The target is a DUF2087 domain-containing protein from Actinomycetes.

Target sequence: MSLNRTLLDDVRAVPAPEGPDDPDHKRTLRIFSDGDRLRSIPAKRKARVSILLELLRRFEPGRRYPEREVNDILRSAHDDVATLRRELIDYRYLRREGAVYWVNERQPARDANEAQEVPEGEAAWLRALLRS

Starting antibody Fv, numbered sequentially along each chain: VH: EVQLVQSGAEVKKPGSSVKVSCKASGGTFSKYGTSWVRQAPGQGLEWMGGISSIYGTPNYAQKFQGRVTITADESTSTAYMELSSLRSEDTAVYYCARGVPYLSNTIYSWGQGTLVTVSS VL: NFMLTQPHSVSESPGKTVTISCTRSSGDVEFPLYYWYQQRPGSAPTTVIYRRNNRPSGVPDRFSGSIDSSSNSASLTISGLKTEDEADYYCQSYDNSLSVAVFGGGTKLTVL

The two are predicted to dock like this:
Amino acid sequence: MSLNRTLLDDVRAVPAPEGPDDPDHKRTLRIFSDGDRLRSIPAKRKARVSILLELLRRFEPGRRYPEREVNDILRSAHDDVATLRRELIDYRYLRREGAVYWVNERQPARDANEAQEVPEGEAAWLRALLRS
Amino acid sequence: EVQLVQSGAEVKKPGSSVKVSCKASGGTFSKYGTSWVRQAPGQGLEWMGGISSIYGTPNYAQKFQGRVTITADESTSTAYMELSSLRSEDTAVYYCARGVPYLSNTIYSWGQGTLVTVSS
Amino acid sequence: NFMLTQPHSVSESPGKTVTISCTRSSGDVEFPLYYWYQQRPGSAPTTVIYRRNNRPSGVPDRFSGSIDSSSNSASLTISGLKTEDEADYYCQSYDNSLSVAVFGGGTKLTVL
């Protein structure tokens, strides 16, 4: 069997799930993204959370990342790595111990007020991400 | 379709260097990492190092630190591994492998291998 | 810095099931990703399991991976063994502190 495009695509064809099913999420990605790069980090919380969820797709659940690898992944999106890294921790999408990071495998708790600041379908999407 | 095609077999003298190439065809090169793995005759697989993307730095296994240099050339979709100060123990098949985007140490797809023989 | 230990060889009859273990010397198996590669003589390795239990297209579903935290190990299970499964099998994981990949020593599977 040759190592062709189909085989490589299939290893990546179990990709991180598409983002939450939320029209505002898709609109935010169109406004703030240019390919793999961010034009800017959104000031409004809901838009910023949508960007964080898109960035979370770059991480593999079950893998532990030293901080240098986290920075490499985030730098491919935006130069303000420290802000993105801190935000991913603050919203509990990543966890850390010392300088080692991983995808949070527990659903972040969201009360009714917090639920209004995240994309619809966040919980279902996080479940799908964690099963991948 | 993406294939990893490596340069041909080489015979080298002790103390010299070898540079093996790995060309990715039919796909996006700059986003994906390339790992280098070797296998001595009758032995298992040994990870040497990798490079995560055109913007990432190379990462090396401690055993090879100082002797191995891993680079990538986006314009030709080619990664390179250079091993210096060759010894007979470096006789092996050298594989490149493509990993996931942005990371240097993942392995999913393999090149065909390059036999490097170090003998006097 | 850790090692991955595999049995040197395993054998089983066609149609039967074999399990190849991959034991981690230190660190917590709960979070690590495990990969499994098949290598036939004279050929490059090919991926049969990536991450925990995902198969590339073209790899039959009789190949599966699992993790056992109590023994700090991962396993490759091949059911319905065929003679074409005779190969060397390698597990691979990561040393997160050093950002390096670590391979097991390999297991020769003989199908008798």

All structures here are computed, and the binding outcomes drawn from them are predictions rather than measurements.

## Variant 1

Q: On the binder's heavy chain, H:T57 grazes R68 (target residues carry no prefix), and H:N105 hydrogen-bonds to R63 and E69. What does H:T57D+H:N105E do?

A: It is expected to hurt, so we keep the starting design. No reliable complex emerges. A glutamate near E69 may be repelled, but neither swap is tested alone.

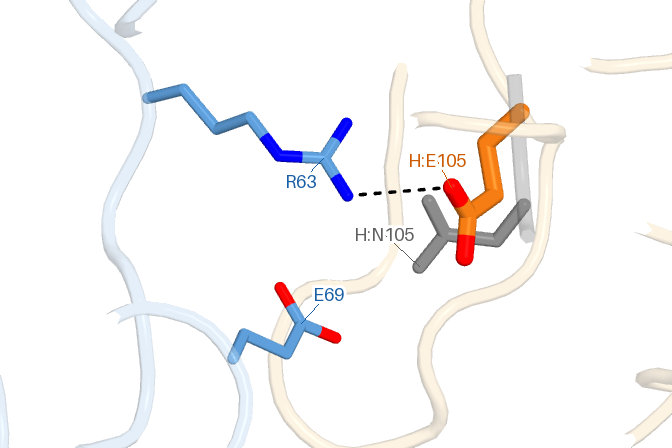
H:N105E with R63 and E69, showing the old side chain in gray, the new in orange and target residues in blue. Dashes in these pictures mark polar contacts in a single prediction; the text follows the consensus of the predictions, so the two can differ.

## Variant 2

Q: H:Y108 rests against V11, while the light chain's L:R51 forms a salt bridge with E60 and sits near the like-charged R12. How does H:Y108M+L:R51H fare?

A: It is less likely to bind, by the model, and is dropped. Its placement is uncertain, though losing the salt bridge is a plausible cost.

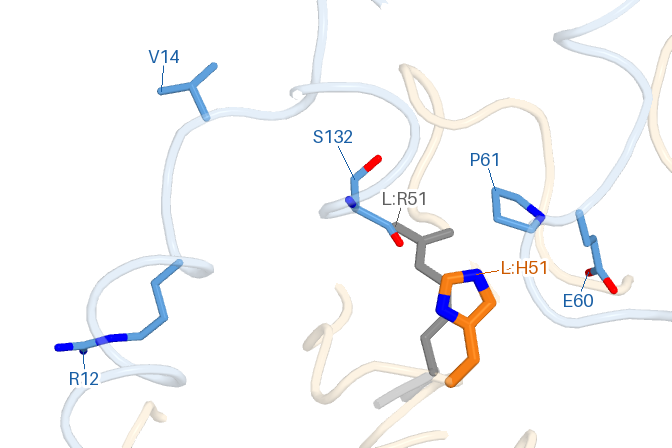
L:R51H with R12, E60 and nearby target residues.

## Variant 3

Q: L:S99, in CDR-L3, hydrogen-bonds to E69. What follows from L:S99F?

A: The modelled interaction gets much stronger, making this the best design so far. The binder shifts, and the ring lies against R64, Y65, P66 and V100. L:R51 gains hydrogen bonds to S132, while H:Y102 loses its bond to D36. Covering that patch probably outweighs the lost bonds.

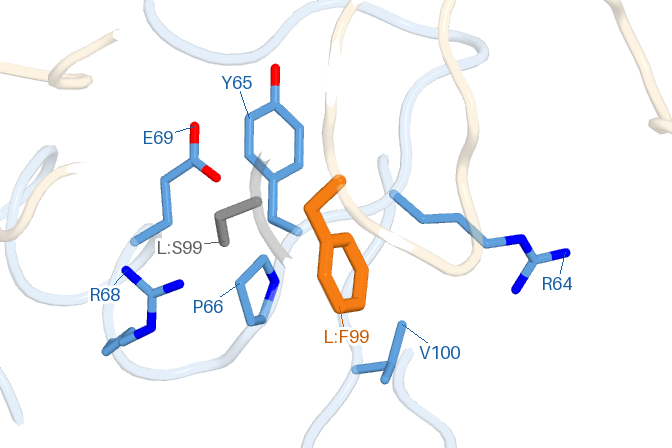
L:S99F with R64, Y65, P66, E69 and V100.

## Variant 4

Q: L:P32, in CDR-L1, makes no lasting contact with the target. Does L:P32Y matter?

A: It is expected to reduce affinity sharply and is discarded. There is no dependable pose to inspect, but proline may help shape this loop.

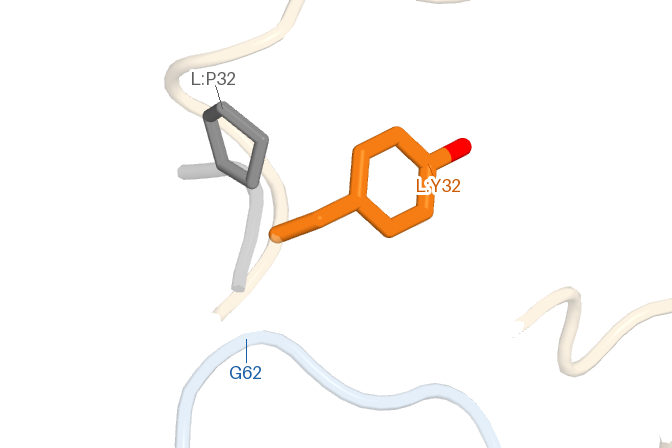
L:P32Y laid onto the earlier design's pose, with G62.

## Variant 5

Q: H:Y108 now leans on V14, and L:F31 on E105. What about H:Y108H+L:F31D?

A: The pair is predicted to be harmless, but brings no gain and is not kept. The histidine finds no steady partner, and the aspartate sits near the like-charged E105. In the shifted pose, H:Y102 regains D36 and R58, which may compensate.

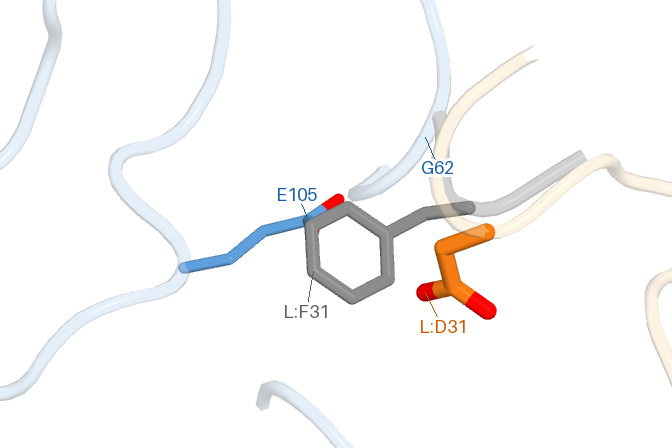
L:F31D with G62 and E105.

## Variant 6

Q: In CDR-H3, H:Y102 lies along V14 through P17, and H:N105 makes a backbone hydrogen bond with R63. Where does H:Y102Q+H:N105Y take us?

A: Predicted affinity stays about level, and the best design so far stands. The binder moves: the glutamine meets R57 and bonds backbone to backbone with R58, while the new tyrosine contacts R63 and E69. These gains seem to balance lost packing around V14.

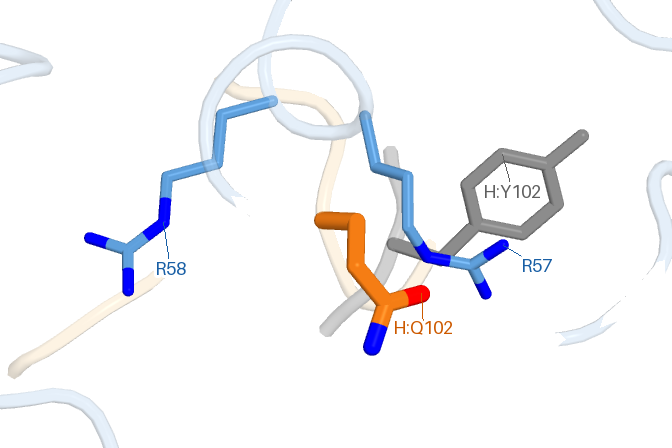
H:Y102Q with R57 and R58, the old binder laid onto the new pose.

## Variant 7

Q: H:S53, in CDR-H2, hydrogen-bonds to the backbone of D72. What would you expect of H:S53L?

A: It is predicted to be helpful and is carried forward with L:S99F. Leucine settles against I73, and as the pose adjusts, L:R52 bonds to the backbone of P61. A nonpolar side chain probably suits this spot on the helix, though the repositioning may also contribute.

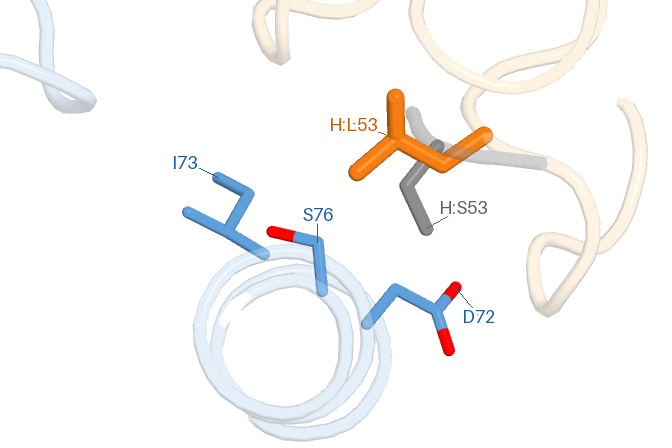
H:S53L with D72, I73 and S76.

## Variant 8

Q: L:F99 covers R64, Y65, P66 and V100. With H:L53 in place, what does the reversal L:F99S do?

A: The modelled interaction gets much weaker, so phenylalanine stays. Serine touches P66 and bonds to E69 again, but the binder shifts and H:L53 leaves I73. Serine is apparently too small to stand in for the ring.

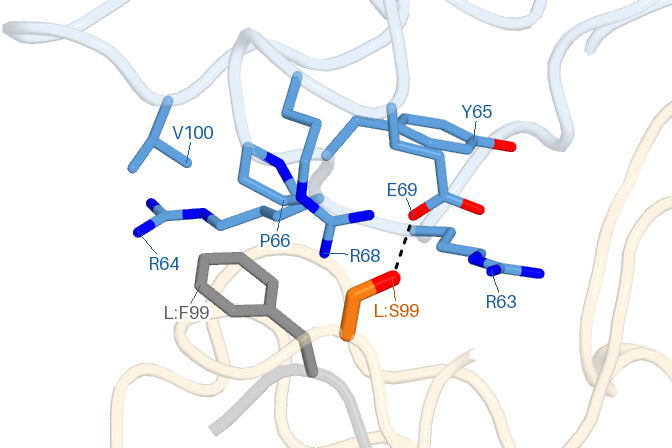
L:F99S with R64, Y65, P66, E69 and V100.

## Variant 9

Q: L:P32 still has no steady target partner, and L:F99 occupies the patch around P66. How does L:P32Y+L:F99S turn out?

A: It is expected to hurt badly and is set aside. The complex cannot be modelled with confidence. Each swap has already been unfavorable alone, and neither appears to rescue the other.

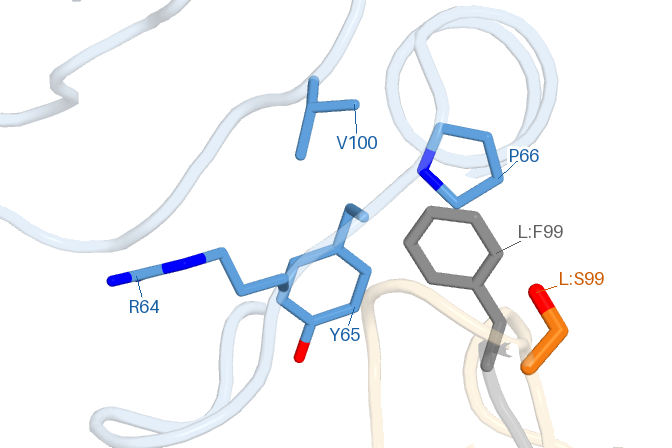
L:F99S laid onto the earlier design's pose, with R64, Y65, P66 and V100.

## Variant 10

Q: L:N54, in CDR-L2, brushes P15 and S132, while L:F99 rests on the P66 patch. What happens with L:N54K+L:F99S?

A: By the model, this variant is far less likely to bind, and it is not kept. No trustworthy pose results. Removing the ring could account for that, leaving the lysine's part unclear.

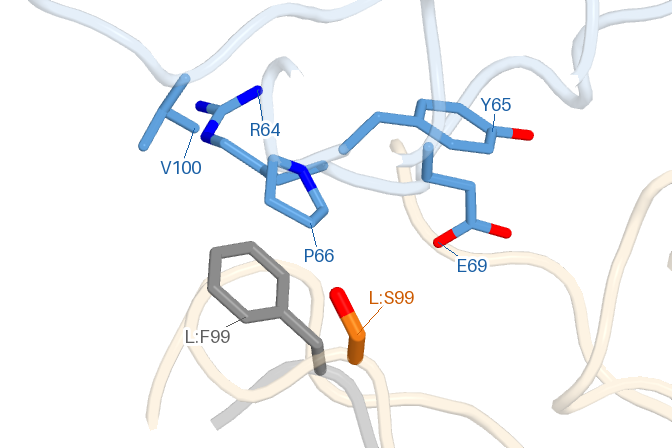
L:F99S laid onto the earlier design's pose, with R64, Y65, P66, E69 and V100.

## Variant 11

Q: Given only light contact between L:N54 and P15 and S132, what does L:N54K do alone?

A: A large drop in affinity is predicted, so asparagine stays. The binder's placement is again uncertain, and those faint contacts do not explain so large an effect.

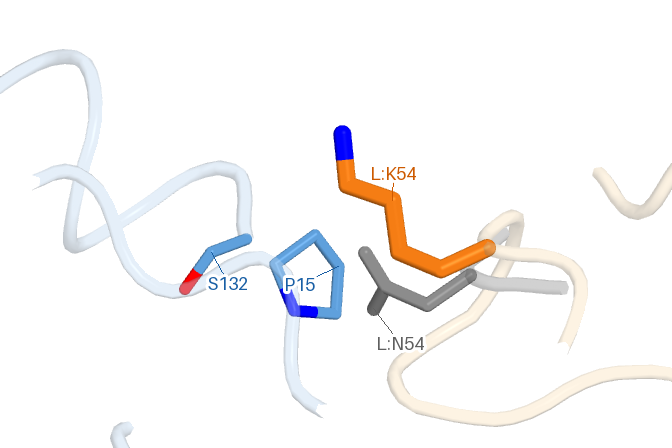
L:N54K laid onto the earlier design's pose, with P15 and S132.

## Variant 12

Q: L:P32 remains without a lasting target contact. How does L:P32Y alone behave now that the design carries H:L53?

A: It is again expected to hurt, though less severely, and is dropped. Tyrosine only skims G62, and neighboring L:F31 loses contact with E105. This fits the idea that proline positions the loop.

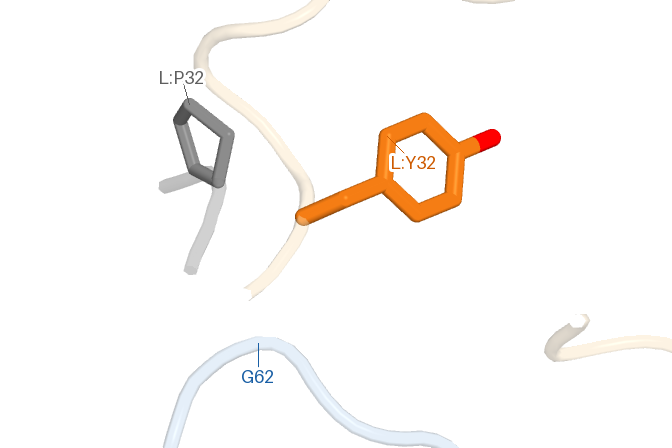
L:P32Y with G62.

## Variant 13

Q: H:T57, in CDR-H2, now sits against R68. What comes of H:T57E?

A: The modelled interaction gets weaker, and threonine stays. Glutamate keeps the contact and adds a salt bridge to R68, but the pose changes and L:F31 leaves E105. The bridge may not repay the cost of stripping water from the charges.

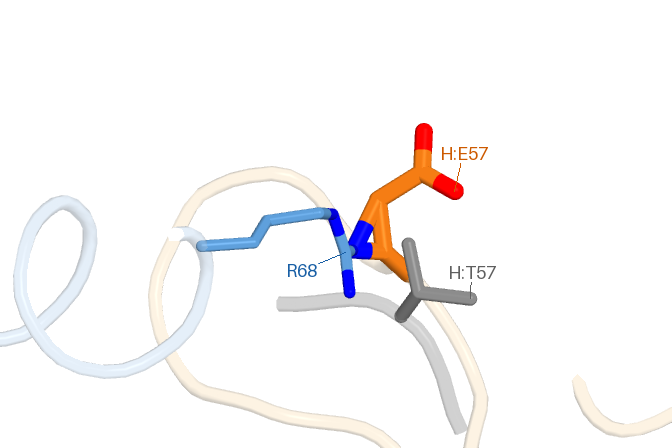
H:T57E with R68.

## Variant 14

Q: H:S52 just reaches D72, and L:R52 hydrogen-bonds to the backbones of P61 and S132. What is the effect of H:S52T+L:R52Y?

A: It is expected to enhance affinity greatly, and both swaps are kept. Yet threonine has no steady contact, and tyrosine only grazes L130, R131 and S132. The binder resettles, bringing H:I54 onto S76 and H:Y55 onto I73 and S76, while H:L53 leaves I73. The benefit may therefore be indirect, and neither swap can be credited alone.

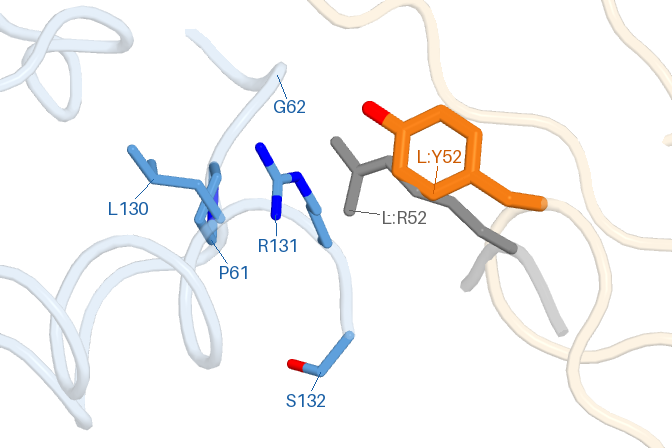
L:R52Y with P61, G62, L130, R131 and S132.

## What the target wants

Variant 14 is the best overall. It carries H:S52T+H:S53L+L:R52Y+L:S99F, has a confidently modelled interface, and is predicted to bind far better than the start.

Final sequence: VH: EVQLVQSGAEVKKPGSSVKVSCKASGGTFSKYGTSWVRQAPGQGLEWMGGITLIYGTPNYAQKFQGRVTITADESTSTAYMELSSLRSEDTAVYYCARGVPYLSNTIYSWGQGTLVTVSS VL: NFMLTQPHSVSESPGKTVTISCTRSSGDVEFPLYYWYQQRPGSAPTTVIYRYNNRPSGVPDRFSGSIDSSSNSASLTISGLKTEDEADYYCQSYDNSLFVAVFGGGTKLTVL

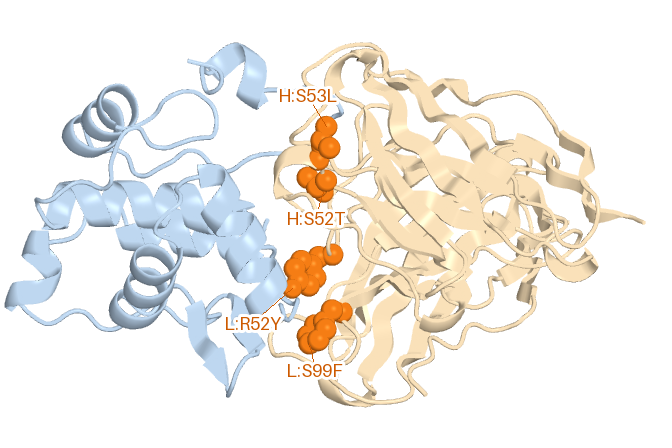
The final complex, with the target pale blue, the binder pale orange and side chains that differ from the start as orange spheres.

The predictions most clearly favor a large nonpolar side chain, here phenylalanine, at L:99, against R64, Y65, P66 and V100. They also favor leucine over serine at H:53, and threonine at H:52 together with tyrosine at L:52, in a pose where H:I54 and H:Y55 cover the helix around I73 and S76.

Other contacts carry the modelled interface but are not tested singly. H:L103 and L:L33 lie along R58 through R63, and H:V100, H:Y108 and L:Y50 surround V14. The target's acids meet positive or hydrogen-bonding partners: H:K31 and H:Y102 at D36, L:R51 and L:Y35 at E60, and H:S104 at E69.

The predictions disfavor serine at L:99, tyrosine in place of proline at L:32, lysine at L:54 and glutamate at H:57. They suggest caution both in chasing a salt bridge and in assuming that a residue with little target contact is free to change.